# Minibinder variants against a bdelloid DED domain-containing protein

The target was a DED domain-containing protein from Bdelloidea.

Target sequence: MMEPMNRCRSILLQVQERLSDDDRKKLHFLVGDIIPRGLRDDPSIGGTLNLLEALFDRGKISSQDFSYLIEVFETIDCSDAANRLRGIYWYLFTITQSYQIYIWNI

Starting binder sequence: SKVLKLLIKAIKLAIKKGKIGPKSLKQFKKGQKIMKNVFKLGKKYMKEGDEEEKEKIAKEMIKLILTFAKEMGISEDDEDVKELKKQ

Folding the sequences together gives this model.
Amino acid sequence: MMEPMNRCRSILLQVQERLSDDDRKKLHFLVGDIIPRGLRDDPSIGGTLNLLEALFDRGKISSQDFSYLIEVFETIDCSDAANRLRGIYWYLFTITQSYQIYIWNI
Amino acid sequence: SKVLKLLIKAIKLAIKKGKIGPKSLKQFKKGQKIMKNVFKLGKKYMKEGDEEEKEKIAKEMIKLILTFAKEMGISEDDEDVKELKKQ
Repeated sequence: MMEPMNRCRSILLQVQERLSDDDRKKLHFLVGDIIPRGLRDDPSIGGTLNLLEALFDRGKISSQDFSYLIEVFETIDCSDAANRLRGIYWYLFTITQSYQIYIWNI
Repeated sequence: SKVLKLLIKAIKLAIKKGKIGPKSLKQFKKGQKIMKNVFKLGKKYMKEGDEEEKEKIAKEMIKLILTFAKEMGISEDDEDVKELKKQ
């Protein structure tokens, strides 16, 4: 299994692939106040990957909580990205809860 | 044990919801909160020494698991839901 950071990056790559040029512009506009201006003003594919990493570095995204990013995608009507990220997040939550049963049964 | 069976049933229902997927962040957060409370009660059950109090906790867990199924849109005809209602 990959390290938690690498798993998070893999998830963000999959989600970013579903964004159109217009979606990236909206994303950068919506979160622009909490990231460096250079990243805000570069909605290229590479710029968006750097933006997502900046959100991670600032604690807005983690392998444990994608709620902020899901809300952002819902706000800009990126339904496909939002739906996919919700599904992945639900799966991770379910695994985490089921692990509790394993620990308690030992 | 009774509590372990209830926790497994809660996870089975969560897996069933995963195949459909939460429809919104609101539904996701409702399901997450209920499931966390189910597991919190499960932990309380395991620490409890009094059998009468354990039974009260188990009954509350069953109610929460049924609420979870309803809020997640799982059919009342679901076999796990029907089995829980018989308790």

All structures and binding outcomes below were computed, and none was measured in an experiment.

## 1. F28M

Binder residue F28, in helix 2, lay against target Y89 and W90. With methionine there, predicted affinity rose, and this variant became the running best. M28 kept both aromatic neighbors and also reached target R86, while binder Q32 gained contact with W90. A flexible hydrophobic chain probably fitted this surface better than a rigid ring.

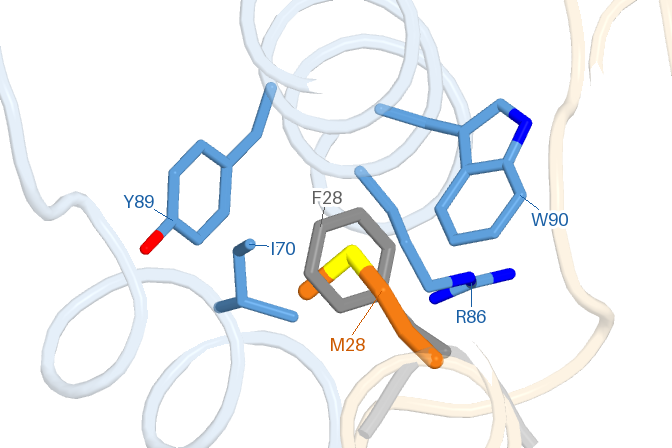
F28M beside target I70, R86, Y89 and W90, with the old side chain gray, the new one orange and target residues blue. These views use one predicted model apiece and draw its polar contacts as dashes; a bond that most other predictions lack is treated as absent in the text.

## 2. A14G, F39L and G42R

In helix 1, A14 touched target W90 and made a backbone hydrogen bond to it. In helix 2, F39 contacted target Q97, Q100, I101 and W104, and G42 grazed W104. Predicted affinity fell sharply, leaving no reliable binding geometry. Helix destabilization by glycine, loss of the ring or crowding by arginine could each have contributed.

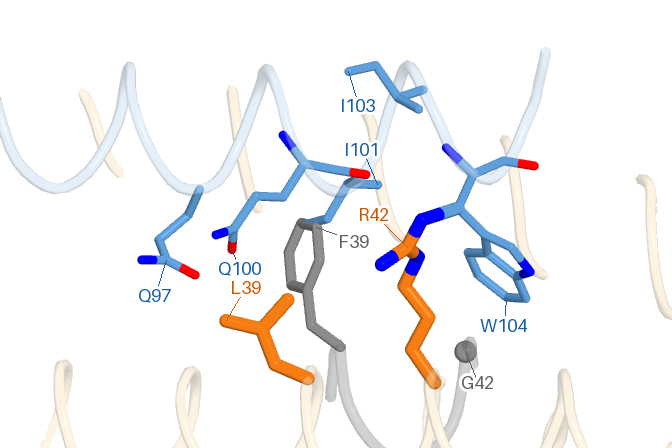
F39L and G42R near target Q97, Q100, I101, I103 and W104.

## 3. I11L, S24E and L25E

I11, in helix 1, rested against target Q97 and S98, and loop residue S24 lightly brushed E74 and R86. L25, in helix 2, contacted target S67, I70 and E71, with a backbone hydrogen bond to E74. The modelled interface deteriorated severely, and the binder could not be placed with confidence. Repulsion between the new glutamates and target E71 and E74 was a plausible cause, though none of the mutations was isolated here.

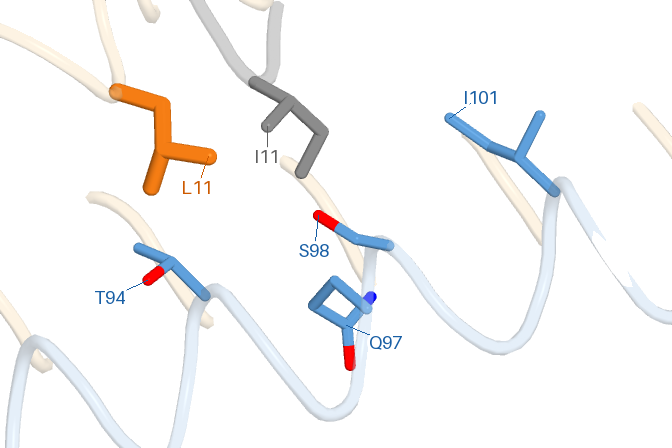
I11L near target T94, Q97, S98 and I101, with the variant laid onto the earlier design's pose.

## 4. A14Q

This mutation lengthened the small helix 1 side chain that sat against target W90. A steep fall in predicted affinity followed. No dependable complex emerged, so there were no new contacts to explain the result.

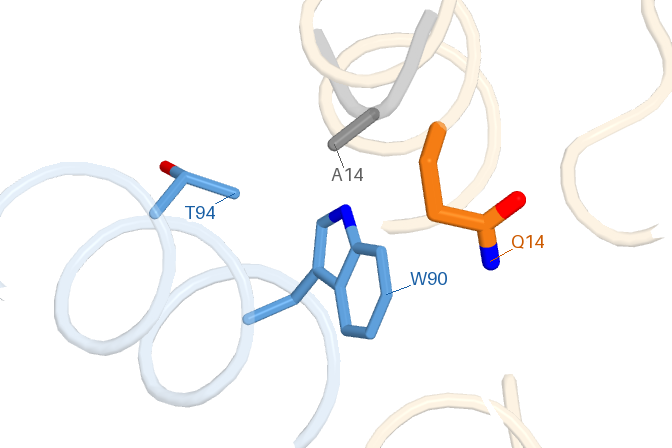
A14Q beside target W90 and T94, with the variant superposed on the earlier design's pose.

## 5. M35S

M35 extended from helix 2 onto target F93. With serine, the modelled interface deteriorated greatly and the binder's position became uncertain. A short, polar side chain probably could not replace methionine's hydrophobic cover of the ring.

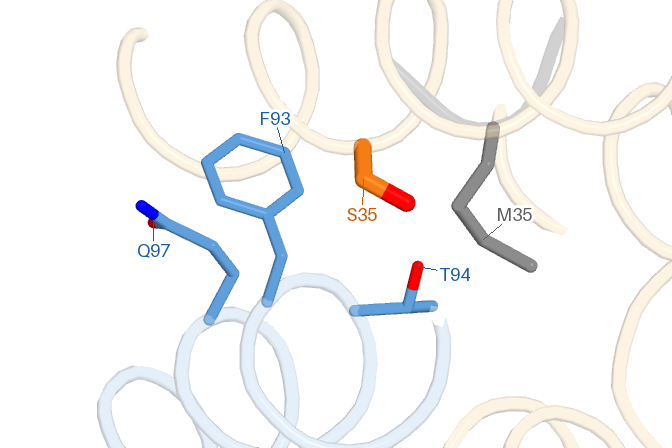
M35S near target F93, T94 and Q97.

## 6. I11L

Here the isoleucine next to target Q97 and S98 was changed on its own. Predicted affinity stayed about level, and the running best was retained. L11 kept S98 and traded Q97 for I101. This tolerance suggested that the glutamates were the likelier problem in variant 3.

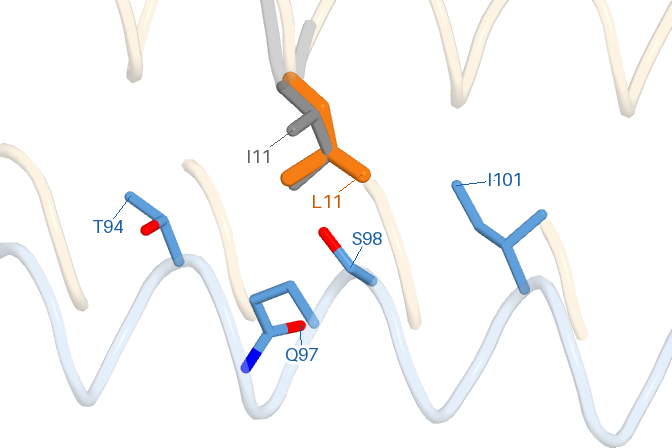
I11L among target T94, Q97, S98 and I101.

## 7. F39Y

The mutation added a hydroxyl to the helix 2 ring lying among target Q97, Q100, I101 and W104. Predicted affinity fell. Y39 stayed against Q100 and W104 and hydrogen-bonded to the latter, but left Q97 and I101. Further away, binder P22 lost its contact with W90 and its backbone hydrogen bond to R86. Accommodating the hydroxyl may have shifted the binder, at a cost that new contacts, including a hydrogen bond from binder Q32 to Y89, did not repay.

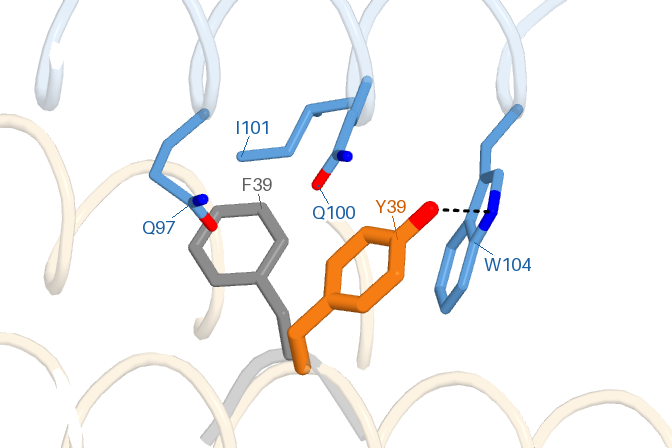
F39Y beside target Q97, Q100, I101 and W104.

## 8. F68W

F68 reached from helix 3 to target W90. Tryptophan brought a severe deterioration of the modelled interface, with no trustworthy placement of the binder. The larger ring may have crowded W90 or the binder's own helices.

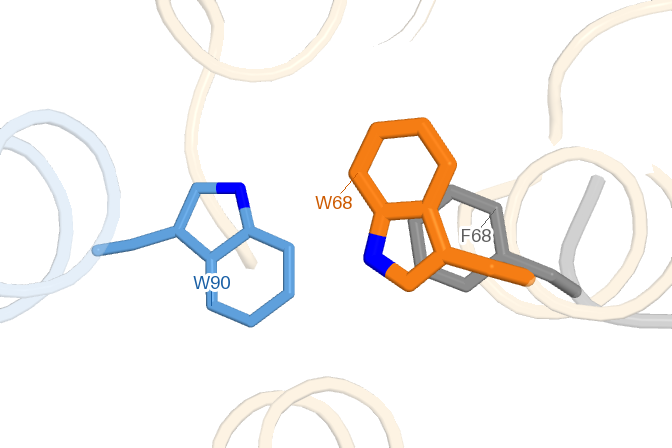
F68W next to target W90.

## 9. A14V, Q32L and K43L

A14 adjoined target W90, while in helix 2 Q32 touched W90 and F93, and K43 lay along W104. Predicted affinity fell steeply, and no convincing complex was obtained. All the replacements were more hydrophobic, so extra nonpolar surface beside these rings was apparently not enough, but their individual effects could not be separated.

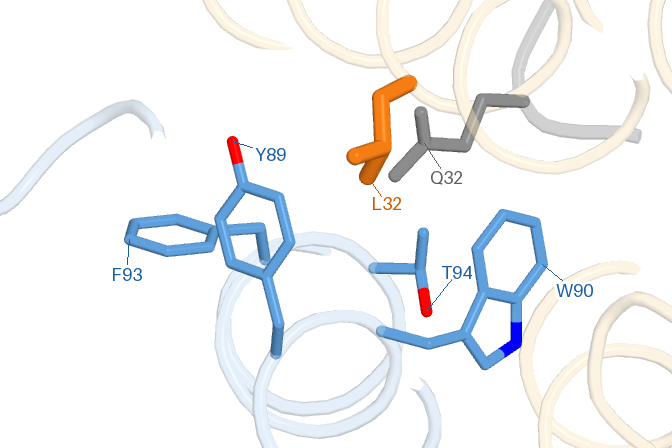
Q32L near target Y89, W90, F93 and T94.

## 10. L25P

Early in helix 2, L25 met target S67, I70 and E71, and its backbone hydrogen-bonded to E74. The modelled interface deteriorated markedly. P25 retained I70 and E71 but lost S67 and the hydrogen bond. Proline is shorter than leucine and has no backbone NH to donate, which could account for both losses.

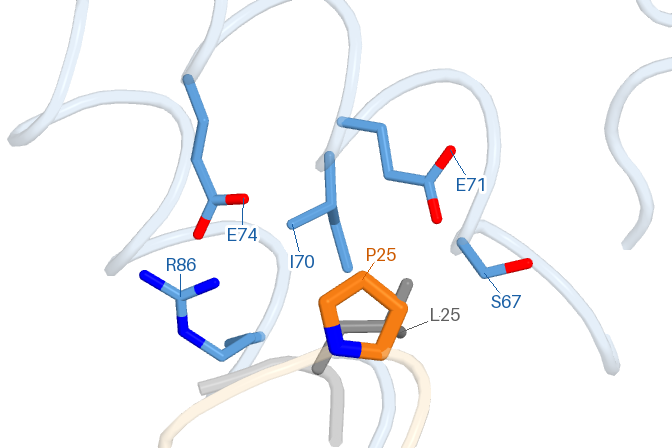
L25P beside target S67, I70, E71, E74 and R86.

## 11. M35A

The methionine covering target F93 was cut back to a methyl group. Predicted affinity fell, though less than with serine. A35 still touched F93, but binder F39 lost contact with Q100. Together, the two substitutions suggested that both length and nonpolar character mattered at position 35.

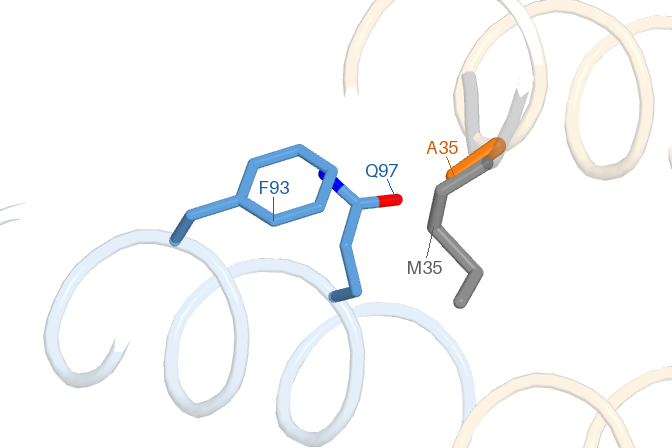
M35A near target F93 and Q97.

## 12. G21K, S24Y and G31P

All the original residues made only marginal contact: loop G21 with target G87 and W90, loop S24 with E74 and R86, and helix 2 G31 with W90. The modelled interface deteriorated drastically, leaving the binding mode unresolved. Proline could have disrupted the helix, or the bulky loop residues could have obstructed the target's approach.

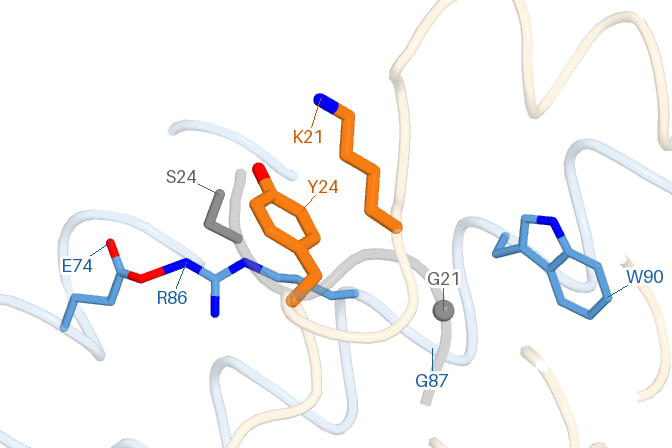
S24Y and G21K near target E74, R86, G87 and W90.

## 13. I11Q

A polar amide replaced the helix 1 isoleucine beside target Q97 and S98. There was little change in predicted affinity, and the mutation was not carried forward. Q11 hydrogen-bonded to S98 and the backbone of T94 while contacting Q97 and I101. These bonds perhaps just offset the cost of removing the amide from water.

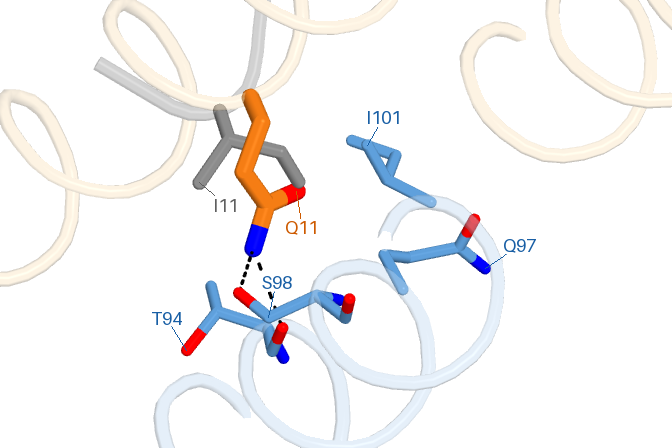
I11Q among target T94, Q97, S98 and I101.

## 14. A14M

Methionine replaced the alanine that touched and hydrogen-bonded to target W90. Predicted affinity fell by a wide margin. M14 lay against S98 instead of W90, and binder L7 lost I101 and W104. Although binder I11 gained I101 and I15 gained S98, helix 1 appeared to have slipped into a poorer position along the target.

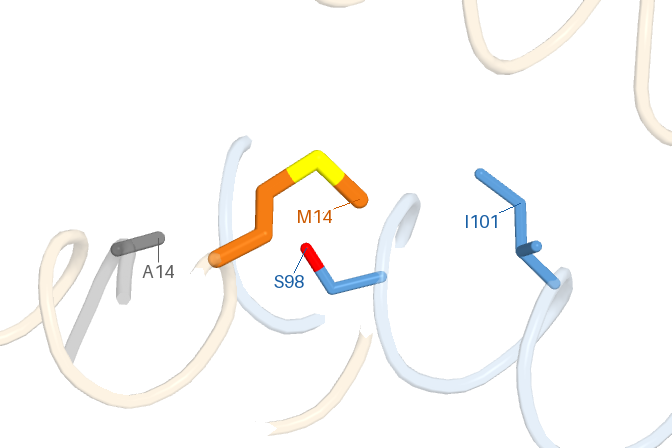
A14M near target S98 and I101, with the old binder laid onto the new pose.

## 15. G21S

G21 sat in the loop between helices 1 and 2, just within reach of target G87 and W90. On adding serine's small side chain, the modelled interface deteriorated sharply and no well-defined complex remained. The loop may have needed a backbone conformation that glycine adopts most easily.

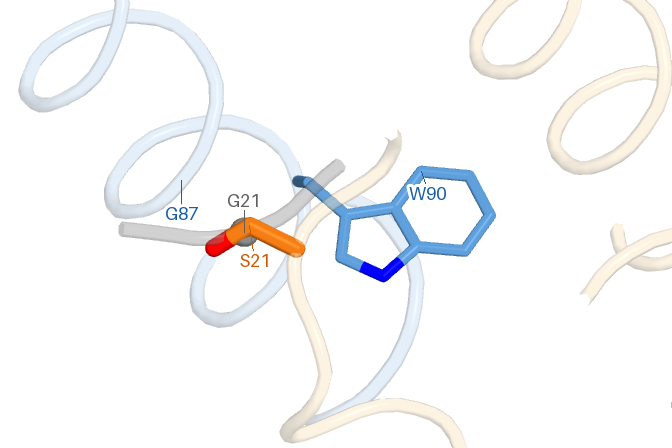
G21S beside target G87 and W90.

## 16. G21I

The same glycine near target G87 and W90 was exchanged for a branched hydrophobic residue. Predicted affinity again fell steeply, without a credible binding arrangement. Similar outcomes for serine and isoleucine pointed to limited room or backbone strain rather than polarity.

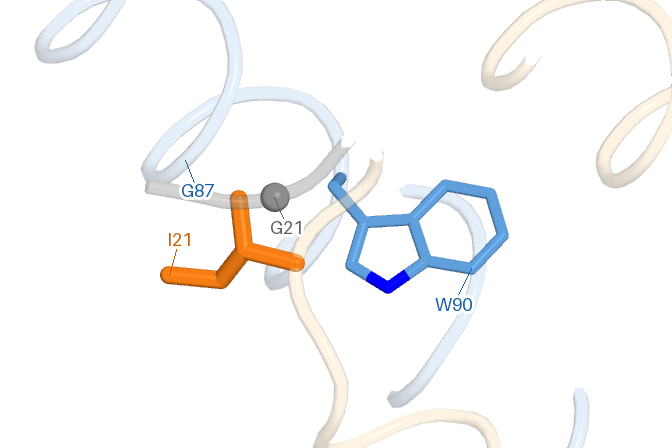
G21I beside target G87 and W90.

## 17. A14Q, P22F and S24N

A14 and loop residue P22 both touched target W90, and their backbones hydrogen-bonded to W90 and R86, respectively. S24 skimmed E74 and R86. Predicted affinity rose substantially, making this the new running best.

Q14 and F22 preserved those contacts, Q14 added a hydrogen bond to target T94, and N24 remained peripheral. Binder K29 and Q32 both gained hydrogen bonds to Y89. Meanwhile, Q32 left W90, F39 left Q100, and K23 lost its backbone bond to R86. Because A14Q alone had fared so poorly, the loop changes may have let glutamine fit, but no single mutation could be credited.

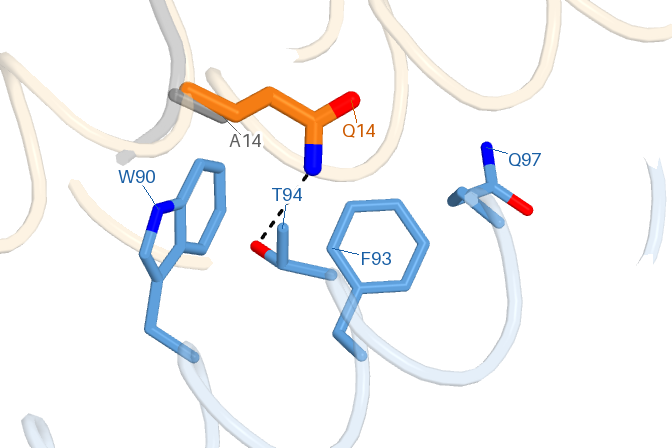
A14Q beside target W90, F93, T94 and Q97.

## 18. M28N

M28, in helix 2, lay across target R86, Y89 and W90. With asparagine, the modelled interface deteriorated severely, and the binder's placement could no longer be trusted. A short polar amide probably could not cover the aromatic surface as methionine or phenylalanine had.

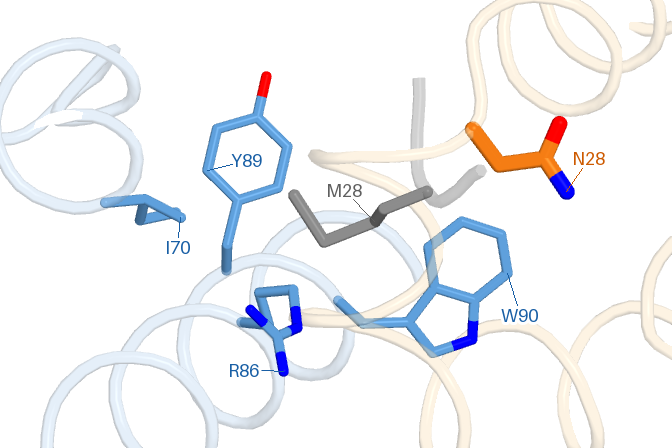
M28N near target I70, R86, Y89 and W90, with the variant overlaid on the earlier design's pose.

## What the predictions favor against this target

Variant 17 was the best overall, carrying F28M, A14Q, P22F and S24N. Its complex was predicted with confidence, and its predicted affinity was far above that of the starting binder.

Final binder sequence: SKVLKLLIKAIKLQIKKGKIGFKNLKQMKKGQKIMKNVFKLGKKYMKEGDEEEKEKIAKEMIKLILTFAKEMGISEDDEDVKELKKQ

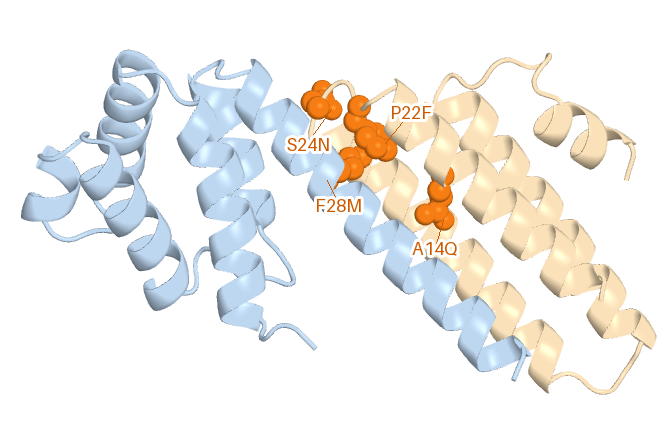
The final complex, with the target pale blue, the binder pale orange and side chains differing from the start as orange spheres.

The predictions favored largely hydrophobic coverage of the target helix running from R86 to W104. Target W90 was central, surrounded by binder Q14, F22, M28 and F68. Methionine was preferred at binder position 28, against R86, Y89 and W90, and at 35, against F93. Phenylalanine was preferred to tyrosine at 39, near I101 and W104, and to tryptophan at 68. Binder L7, K43 and M46 also lined W104, although none was varied alone.

Polar contacts complemented this surface, with binder K29 and Q32 bonding to target Y89, and Q14 to T94. Glutamine at 14 was favored only alongside P22F and S24N. Leucine at 25 supplied both contact with target I70 and a backbone bond to E74, while position 11 accepted isoleucine, leucine or glutamine.

The predictions argued against replacing binder G21, placing short polar residues at 28 or 35, introducing proline at 25, or enlarging position 14 on its own. More tentatively, they also disfavored acidic residues facing target E71 and E74.